The target is serine/threonine-protein kinase B from Cyanobacteriota, or one domain of it: MDAKELIRLYNSGQRYFPAANLVRVKLIAAYLPGINLWGADLRRANLAKAKLWGADLSHANLANANLTRANLSGVKLNQANLRGAKLNLAKFYGADFTGAYYDDSTRFSRGFDPESRNMQKF

The starting antibody Fv, numbered sequentially along each chain: VH: QVQLQQSGPEVVKPGASVKMSCKASGYEDDDDVTHWVRQKPGQGLDWIGYIQPENGGTDYDEKFKGKATLTSDTSTSTAYMELSSLRSEDTAVYYCARFDLGSDYGPGFGYWGQGTLVTVSS VL: DIVMTQSPDSLAVSLGERVTMNCKSSQSLLLGTGKISALAWYQQKPGQSPKLLIYWGSIRDSGVPDRFSGSGSGTDFTLTISSVQAEDVAVYYCQQFKRGFTFGGGTKLEIK

Modelled complex:
């Protein structure tokens, strides 16, 4: 599924896209609040500045994805793979990172503590 | 400090079109979404739609489809709204607004223009 | 298509009184985690643009006095002013942003 198809379906009212293949998709500044991407493959996706508040990204593979300046407020990231992901300047008020994975190449905003968020380092 | 400066008031006859502007200054990121809101005299607030300058993507409330057209010019940080086929019931103040409050806080219409009064008189 | 209903339409109170006003949505405003509601409150003083007061149902925007508080979750929300001041004369709007952007009809606050 490419970015144009995803956006078209979302704008038509579809919110449920479990396990969608979105590898390397370009969704810069995309307006997708409340989208359900449970278990989606978002490896190397560009989600910079994306508006994702209230989305469900539980079990999603976000390895090496760009989430710089994304709005992740209220987002479910339970058990998501965030290894190598860029979360610089992202908003995450009320977001749930429980069980999400990260590594030394994952970039967070200053003052973000992944252990206090119940994240797992691998 | 972020400011939204709107174009001046318009007085027009029924059937005319108007195009108003909303210029942003002091923003850290000029690709933020611009929203438009109508307020008829003595009445409440009606959301019209938004435009994403990054990709030109728009969404409109159903009652403004075919009435309002949103465009933007990122080189001047200016959003535009054109209202077509104006009628007396379109007399209102039209606001532009930005929905994000920056990197640390969640969404909300935190920045508003001063409003553009459009008067449609016979 | 989420309908926002505010009550009362207007009220008049004495300075220093505690005021509550209500906002009800036709659908739950809870977002994916179930921890936050997509609801904001605005103040509009006569002749001015609206001003954001509260977002996420209960978080005060920067510079908003402590006497303003938001509460509620899901479908039923309340804005409270703990001790009304003269400058609080305004119309107050709630607004949902879960699906589209819909304002309530407003509650007008006056001082008797």
């Amino acid at each position: 599924m490419d970015a144009k198809e995803l956006i078209r379906l979302y704008n038509s009212g579809q919110r449920y896209f479990p396990a969608a293949n979105l590898v390397r998709v370009k969704l810069i500044a995309a307006y997708l609040p409340g989208i359900n991407l449970w278990g989606a493959d978002l490896r190397r996706a560009n989600l910079a500045k994306a508006k994702l508040w209230g989305a469900d990204l539980s079990h999603a593979n976000l390895a090496n994805a760009n989430l710089t300046r994304a709005n992740l407020s209220g987002v479910k990231l339970n058990q998501a793979n965030l290894r190598g992901a860029k979360l610089n300047l992202a908003k995450f008020y009320g977001a749930d990172f429980t069980g999400a994975y990260y590594d030394d190449s994952t970039r967070f905003s200053r003052g973000f503590d992944p252990e206090s968020r119940n994240m797992q380092k691998f | 400090q972020v400011q939204l400066q709107q174009s001046g008031p318009e007085v027009v006859k029924p059937g005319a079109s108007v195009k108003m502007s909303c210029k942003a200054s002091g923003y850290e990121d000029d690709d933020d979404v611009t929203h438009w809101v109508r307020q008829k005299p003595g009445q409440g607030l009606d959301w019209i739609g938004y435009i994403q300058p990054e990709n030109g993507g728009t969404d409109y409330d159903e009652k403004f489809k075919g009435k309002a057209t949103l465009t933007s010019d990122t080189s001047t940080s200016t959003a535009y709204m054109e209202l077509s086929s104006l009628r007396s019931e379109d007399t209102a103040v039209y606001y532009c607004a930005r929905f994000d409050l920056g990197s640390d806080y969640g969404p909300g219409f935190g920045y508003w223009g001063q409003g553009t009064l459009v008067t449609v008189s016979s | 298509d989420i309908v926002m209903t505010q009550s009362p339409d207007s009220l008049a109170v004495s300075l220093g009184e505690r005021v509550t006003m209500n906002c009800k949505s036709s659908q739950s405003l809870l977002l994916g985690t179930g921890k936050i509601s997509a609801l904001a409150w605005y103040q509009q003083k006569p002749g001015q643009s609206p001003k954001l007061l509260i977002y996420w149902g209960s978080i005060r925007d920067s510079g908003v006095p402590d006497r303003f508080s938001g509460s509620g979750s899901g479908t039923d929300f309340t804005l409270t002013i703990s001790s009304v001041q003269a400058e609080d004369v305004a119309v107050y709007y709630c607004q949902q942003f879960k699906r589209g952007f819909t304002f309530g009809g407003g509650t007008k606050l006056e001082i008797k």

All structures and binding effects here are computed rather than measured, and they may be mistaken.

## Design 1: heavy-chain Leu101

Carrying heavy-chain L101S, the binder is predicted to bind better than the start. Leu101, in CDR-H3, has no lasting contact, whereas Ser101 hydrogen-bonds through its backbone to target Lys91. Since any residue has a backbone, the smaller side chain may help by letting the loop settle differently. Heavy-chain Gln52 also gains a hydrogen bond to target Ala29. This design becomes the incumbent, the base for further replacements.

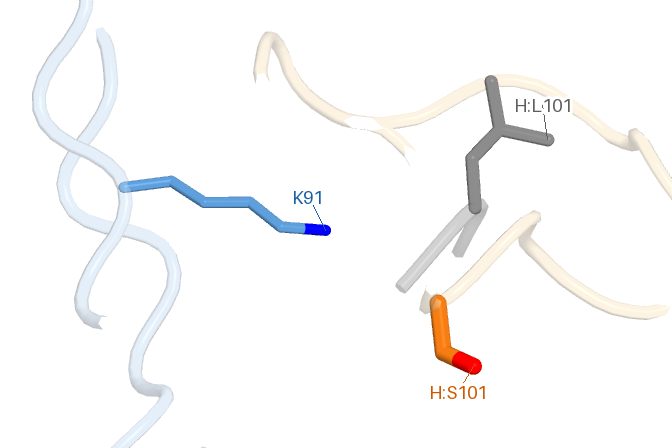
Heavy-chain L101S beside target Lys91, with the old binder laid onto the new pose, the old side chain gray, the new orange and the target blue. Each close-up shows one of several predicted models, with close polar atoms joined by dashes; some don't hold up in repeat predictions, and the text doesn't count them.

## Design 2: two acids and a threonine

With heavy-chain E54L and D104E and light-chain T33L, the binder likely ranks below the incumbent. Both heavy-chain positions keep their contacts. Light-chain Thr33, however, hydrogen-bonds to the backbone of target Gly74 and Gly94, while leucine only rests against target Asp96. Losing a hydroxyl beside polar backbone is a plausible cost.

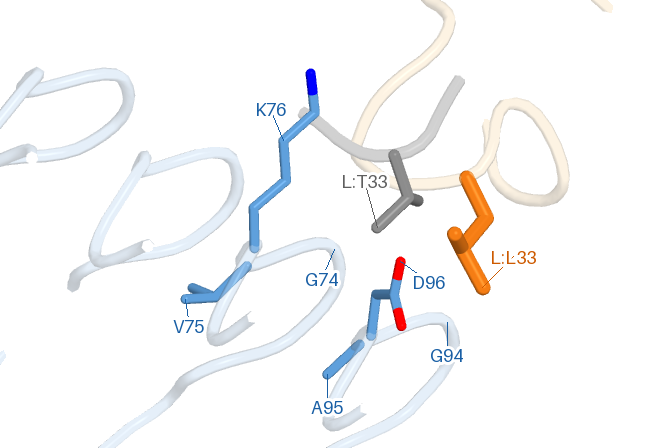
Light-chain T33L with target Gly74, Gly94 and Asp96.

## Design 3: CDR-H1 and CDR-L3

Heavy-chain D31N and D32E with light-chain F101Y are expected to strengthen the complex. Heavy-chain Asn31 gives up only marginal contacts, and Glu32 preserves a salt bridge to target Lys51. Light-chain Tyr101 keeps phenylalanine's packing against target Tyr31 and adds a hydrogen bond to it, a possible source of the gain. All three replacements carry forward.

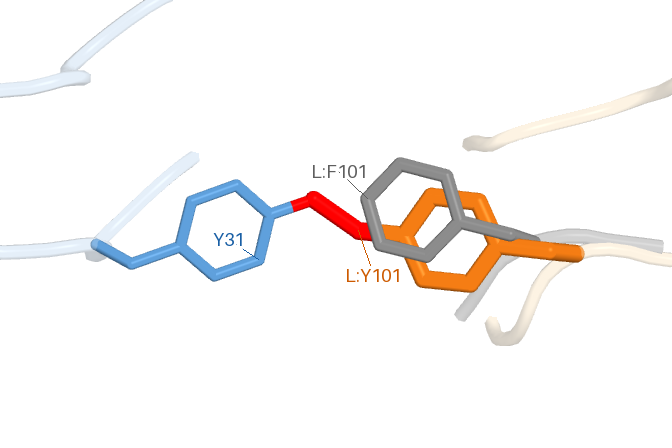
Light-chain F101Y beside target Tyr31.

## Design 4: proline, threonine and leucine

Our model estimates that heavy-chain G57P with light-chain I59T and Y101L diminishes binding. The proline finds target Ile7, but two aromatic contacts suffer. Light-chain Thr59 loses isoleucine's packing against target Tyr93, and light-chain Leu101, lacking ring and hydroxyl, only grazes target Tyr31.

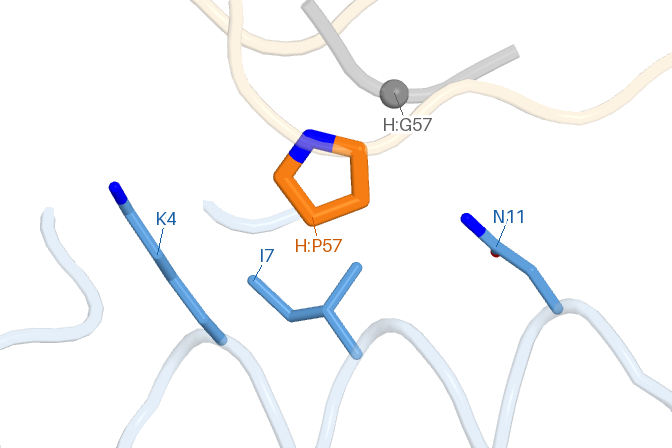
Heavy-chain G57P with target Lys4, Ile7 and Asn11.

## Design 5: three light-chain positions

Checked in silico, light-chain G32K, I36V and Y101S look like a downgrade. The lysine makes only glancing contacts. The shorter valine retains target Tyr93 but loses Ser73 and Gly74, and the serine lets go of target Tyr31. The lost packing may explain the drop.

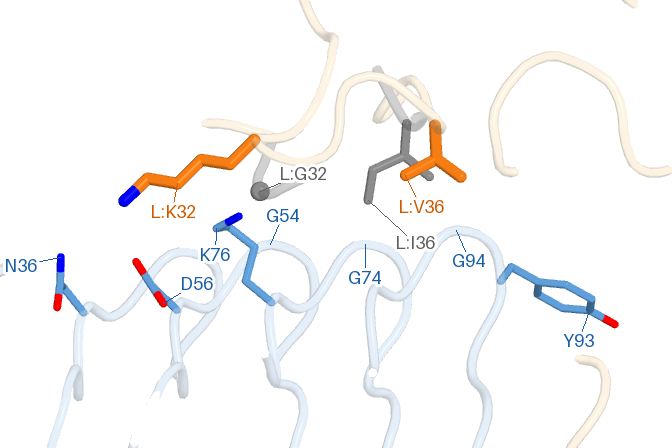
Light-chain I36V and G32K with target Asp56, Gly74, Lys76 and Tyr93.

## Design 6: an acid at heavy-chain 106

Carrying heavy-chain G106D, the binder is about level with the incumbent in predicted binding. Glycine merely brushes target Asn71, while aspartate hydrogen-bonds to it and forms a salt bridge with target Lys91. The cost of stripping water from those charges may cancel the benefit. The incumbent stays.

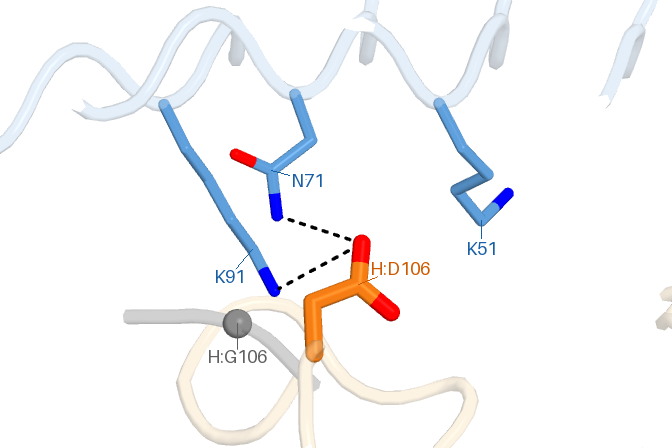
Heavy-chain G106D with target Lys51, Asn71 and Lys91.

## Design 7: heavy-chain Pro107

With heavy-chain P107V, the binder likely ranks below the incumbent. Both residues lie against target Trp53, but contacts shift elsewhere: heavy-chain Phe99 leaves target Tyr31, and light-chain Thr33 loses its backbone bond to target Gly74. Proline's rigidity may help position the loops in this sequence context.

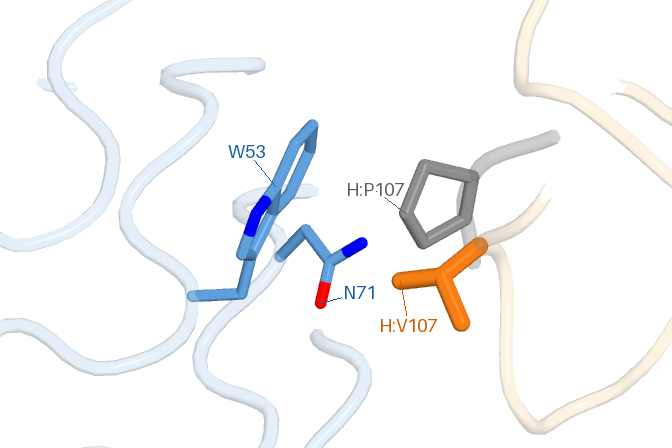
Heavy-chain P107V with target Trp53 and Asn71.

## Design 8: a ring at heavy-chain 106

Heavy-chain G106F is expected to weaken the complex. Like glycine, phenylalanine only skims target Asn71, so its bulk finds no real partner. The contacts do not explain why it fares worse.

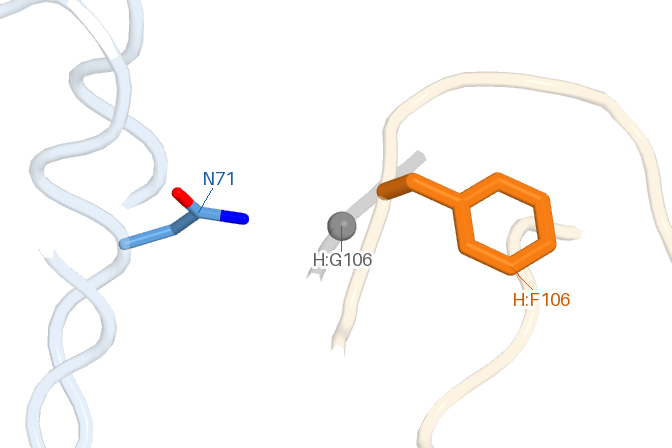
Heavy-chain G106F beside target Asn71.

## Design 9: exchanging aromatics

Our model estimates that heavy-chain Y50V and D104W with light-chain T33Y sharply diminish binding. No reliable pose emerges, so the new contacts are unknown. The replacements remove heavy-chain Tyr50's ring from target Tyr31 and put a bulky residue where light-chain Thr33 meets the target backbone; either could hurt.

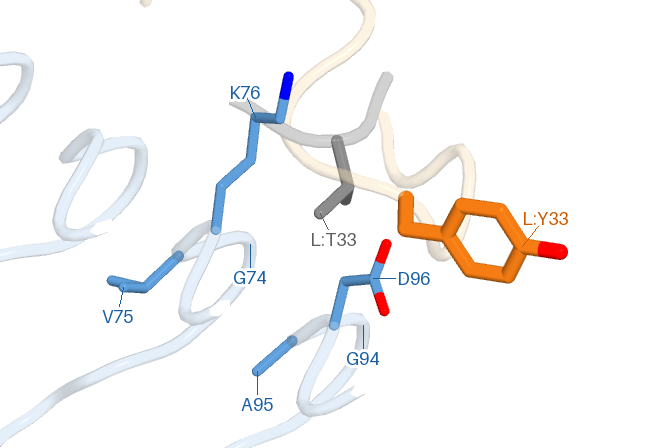
Light-chain T33Y with target Gly74, Gly94 and Ala95.

## Design 10: CDR-L1 and heavy-chain Asp59

Checked in silico, heavy-chain D59E with light-chain G32Y, T33V and K35R looks like a large downgrade. The glutamate scarcely reaches target Arg15, and the arginine loosens lysine's contact with target Gly94. The tyrosine gains a hydrogen bond to target Asp56, but the valine loses threonine's bonds to target Gly74 and Gly94. Valine matches threonine in size, hinting that the hydroxyl matters.

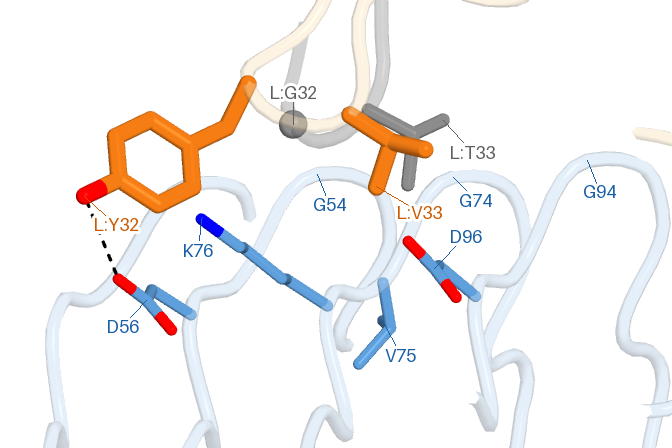
Light-chain T33V and G32Y with target Asp56, Gly74, Lys76 and Gly94.

## Design 11: three loops at once

Carrying heavy-chain E54D, G57S and P107K and light-chain Y101S, the binder is predicted to bind far worse than the incumbent. Its placement is too uncertain to read contacts. Heavy-chain Glu54 and Gly57 are peripheral in the incumbent, so likelier causes are the charge replacing proline beside target Trp53 and the ring removed beside target Tyr31.

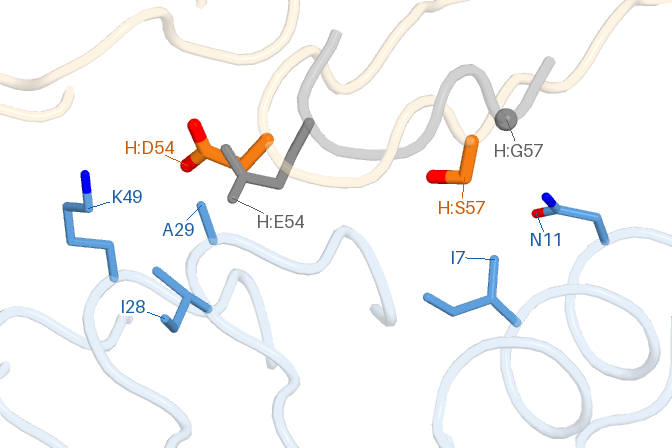
Heavy-chain E54D and G57S with target Asn11, Ile28 and Ala29.

## Design 12: phenylalanine, glutamine and arginine

With heavy-chain Q52F and Y105Q and light-chain T33R, the binder likely ranks far below the incumbent. The modelled complex is again unreliable. Heavy-chain Gln52 and Tyr105 touch the target only lightly, so suspicion falls on fitting a long arginine into threonine's place against the target backbone.

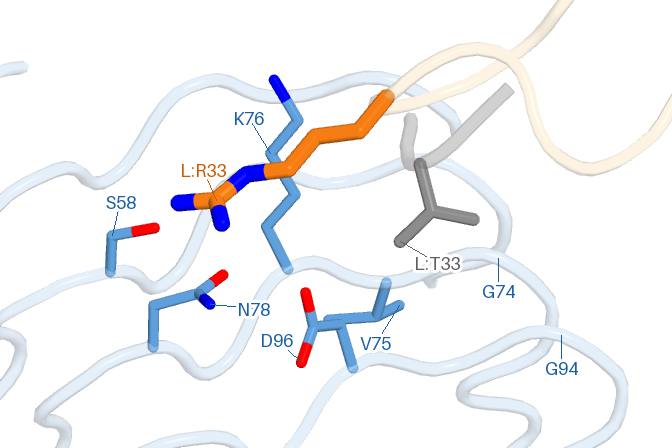
Light-chain T33R, laid onto the earlier design's pose, with target Gly74, Lys76 and Asp96.

## Design 13: arginine, alanine and glutamine

Heavy-chain Y105R with light-chain L31A and T33Q is expected to weaken the complex greatly. There is no trustworthy pose to inspect. Of the outgoing residues, only light-chain Thr33 has firm contacts, and glutamine, though polar, may be too long to reproduce them.

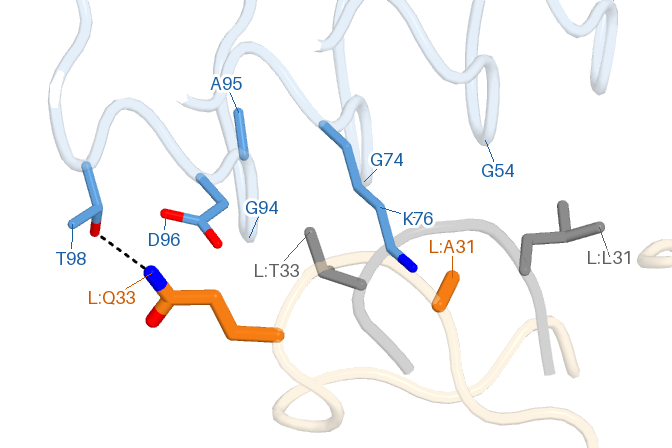
Light-chain T33Q and L31A with target Gly54, Gly74 and Gly94.

## Design 14: two replacements per chain

Our model estimates that heavy-chain G106D and P107V with light-chain G32A and I59N boost binding. Light-chain Asn59 keeps isoleucine's packing against target Tyr93 and adds a hydrogen bond. The aspartate's backbone bonds to target Asn71, the valine maintains contact with target Trp53, and the alanine grazes target Lys76. Meanwhile, light-chain Thr33 loosens its hold.

Alone, G106D is neutral and P107V unfavorable, so the gain presumably comes from the light-chain replacements or from the combination. All four enter the incumbent.

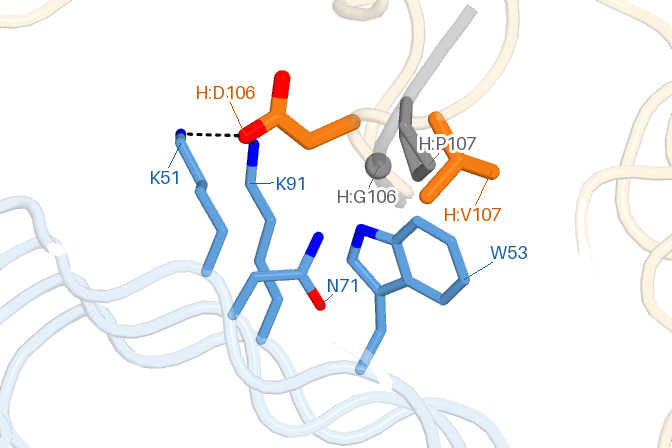
Heavy-chain G106D and P107V with target Trp53, Asn71 and Lys91.

## Design 15: light-chain Thr33

Checked in silico, light-chain T33S looks like an upgrade. In the incumbent, threonine now only brushes the target. Serine restores hydrogen bonds to the backbone of target Gly74 and Gly94 and nestles against Ala95. Keeping the hydroxyl while shedding a methyl group probably allows a closer fit. Its light-chain neighbors Ala32 and Lys35 also gain contacts with target Asp56 and Asp96, respectively. The replacement is kept.

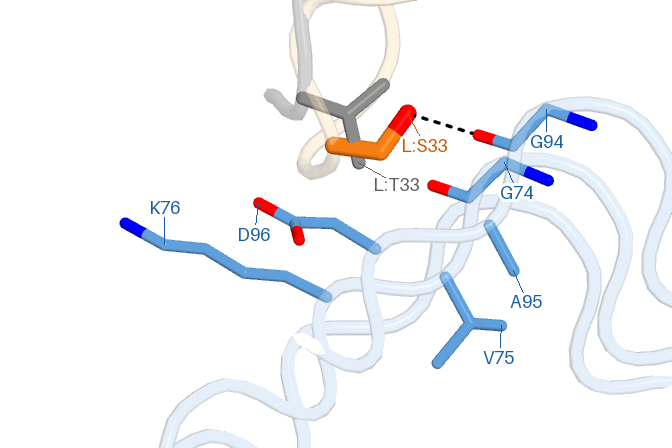
Light-chain T33S with target Gly74, Gly94 and Ala95.

## Design 16: light-chain Tyr101

Carrying light-chain Y101H, the binder is essentially unchanged in predicted binding. Histidine preserves the hydrogen bond to target Tyr31, suggesting that another polar ring can do tyrosine's job. The incumbent keeps tyrosine.

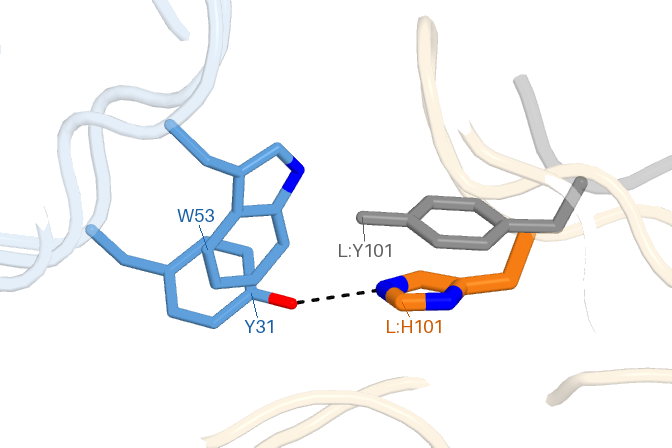
Light-chain Y101H with target Tyr31 and Trp53.

## What the predictions favor

Design 15 is the overall best, with a confidently modelled interface and predicted binding far better than the start. It carries heavy-chain D31N, D32E, L101S, G106D and P107V, plus light-chain G32A, T33S, I59N and F101Y.

Its sequence: VH: QVQLQQSGPEVVKPGASVKMSCKASGYEDDNEVTHWVRQKPGQGLDWIGYIQPENGGTDYDEKFKGKATLTSDTSTSTAYMELSSLRSEDTAVYYCARFDSGSDYDVGFGYWGQGTLVTVSS VL: DIVMTQSPDSLAVSLGERVTMNCKSSQSLLLASGKISALAWYQQKPGQSPKLLIYWGSNRDSGVPDRFSGSGSGTDFTLTISSVQAEDVAVYYCQQFKRGYTFGGGTKLEIK

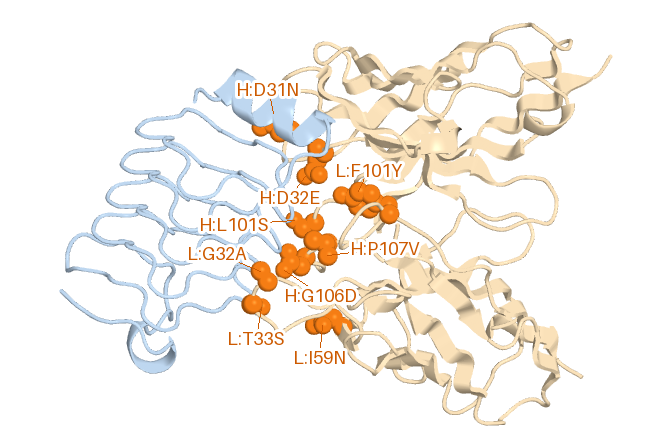
The final complex, with the target pale blue, the binder pale orange and side chains that differ from the start as orange spheres.

The predictions favor covering three target aromatics. Trp53 takes nonpolar packing from heavy-chain Phe99 and Val107 and light-chain Trp56 and Phe97. Tyr31 meets heavy-chain Val33, Tyr50 and Gln52, and suits a hydrogen-bonding ring at light-chain 101. Tyr93 takes packing from light-chain Ile36 and Trp56 and a hydrogen bond from Asn59. Among the polar contacts, heavy-chain Asp100 pairs with target Lys51, and heavy-chain Asp106 bonds to target Asn71 and Ser73.

The two gains isolated by single replacements are both serines: heavy-chain 101, and light-chain 33, where a small hydroxyl-bearing residue suits the backbone of target Gly74 and Gly94.

The predictions disfavor phenylalanine at heavy-chain 106, and valine at heavy-chain 107 as a lone replacement. They also argue against long or nonpolar residues at light-chain 33 and against losing the ring at light-chain 101, though that evidence comes only from combined replacements.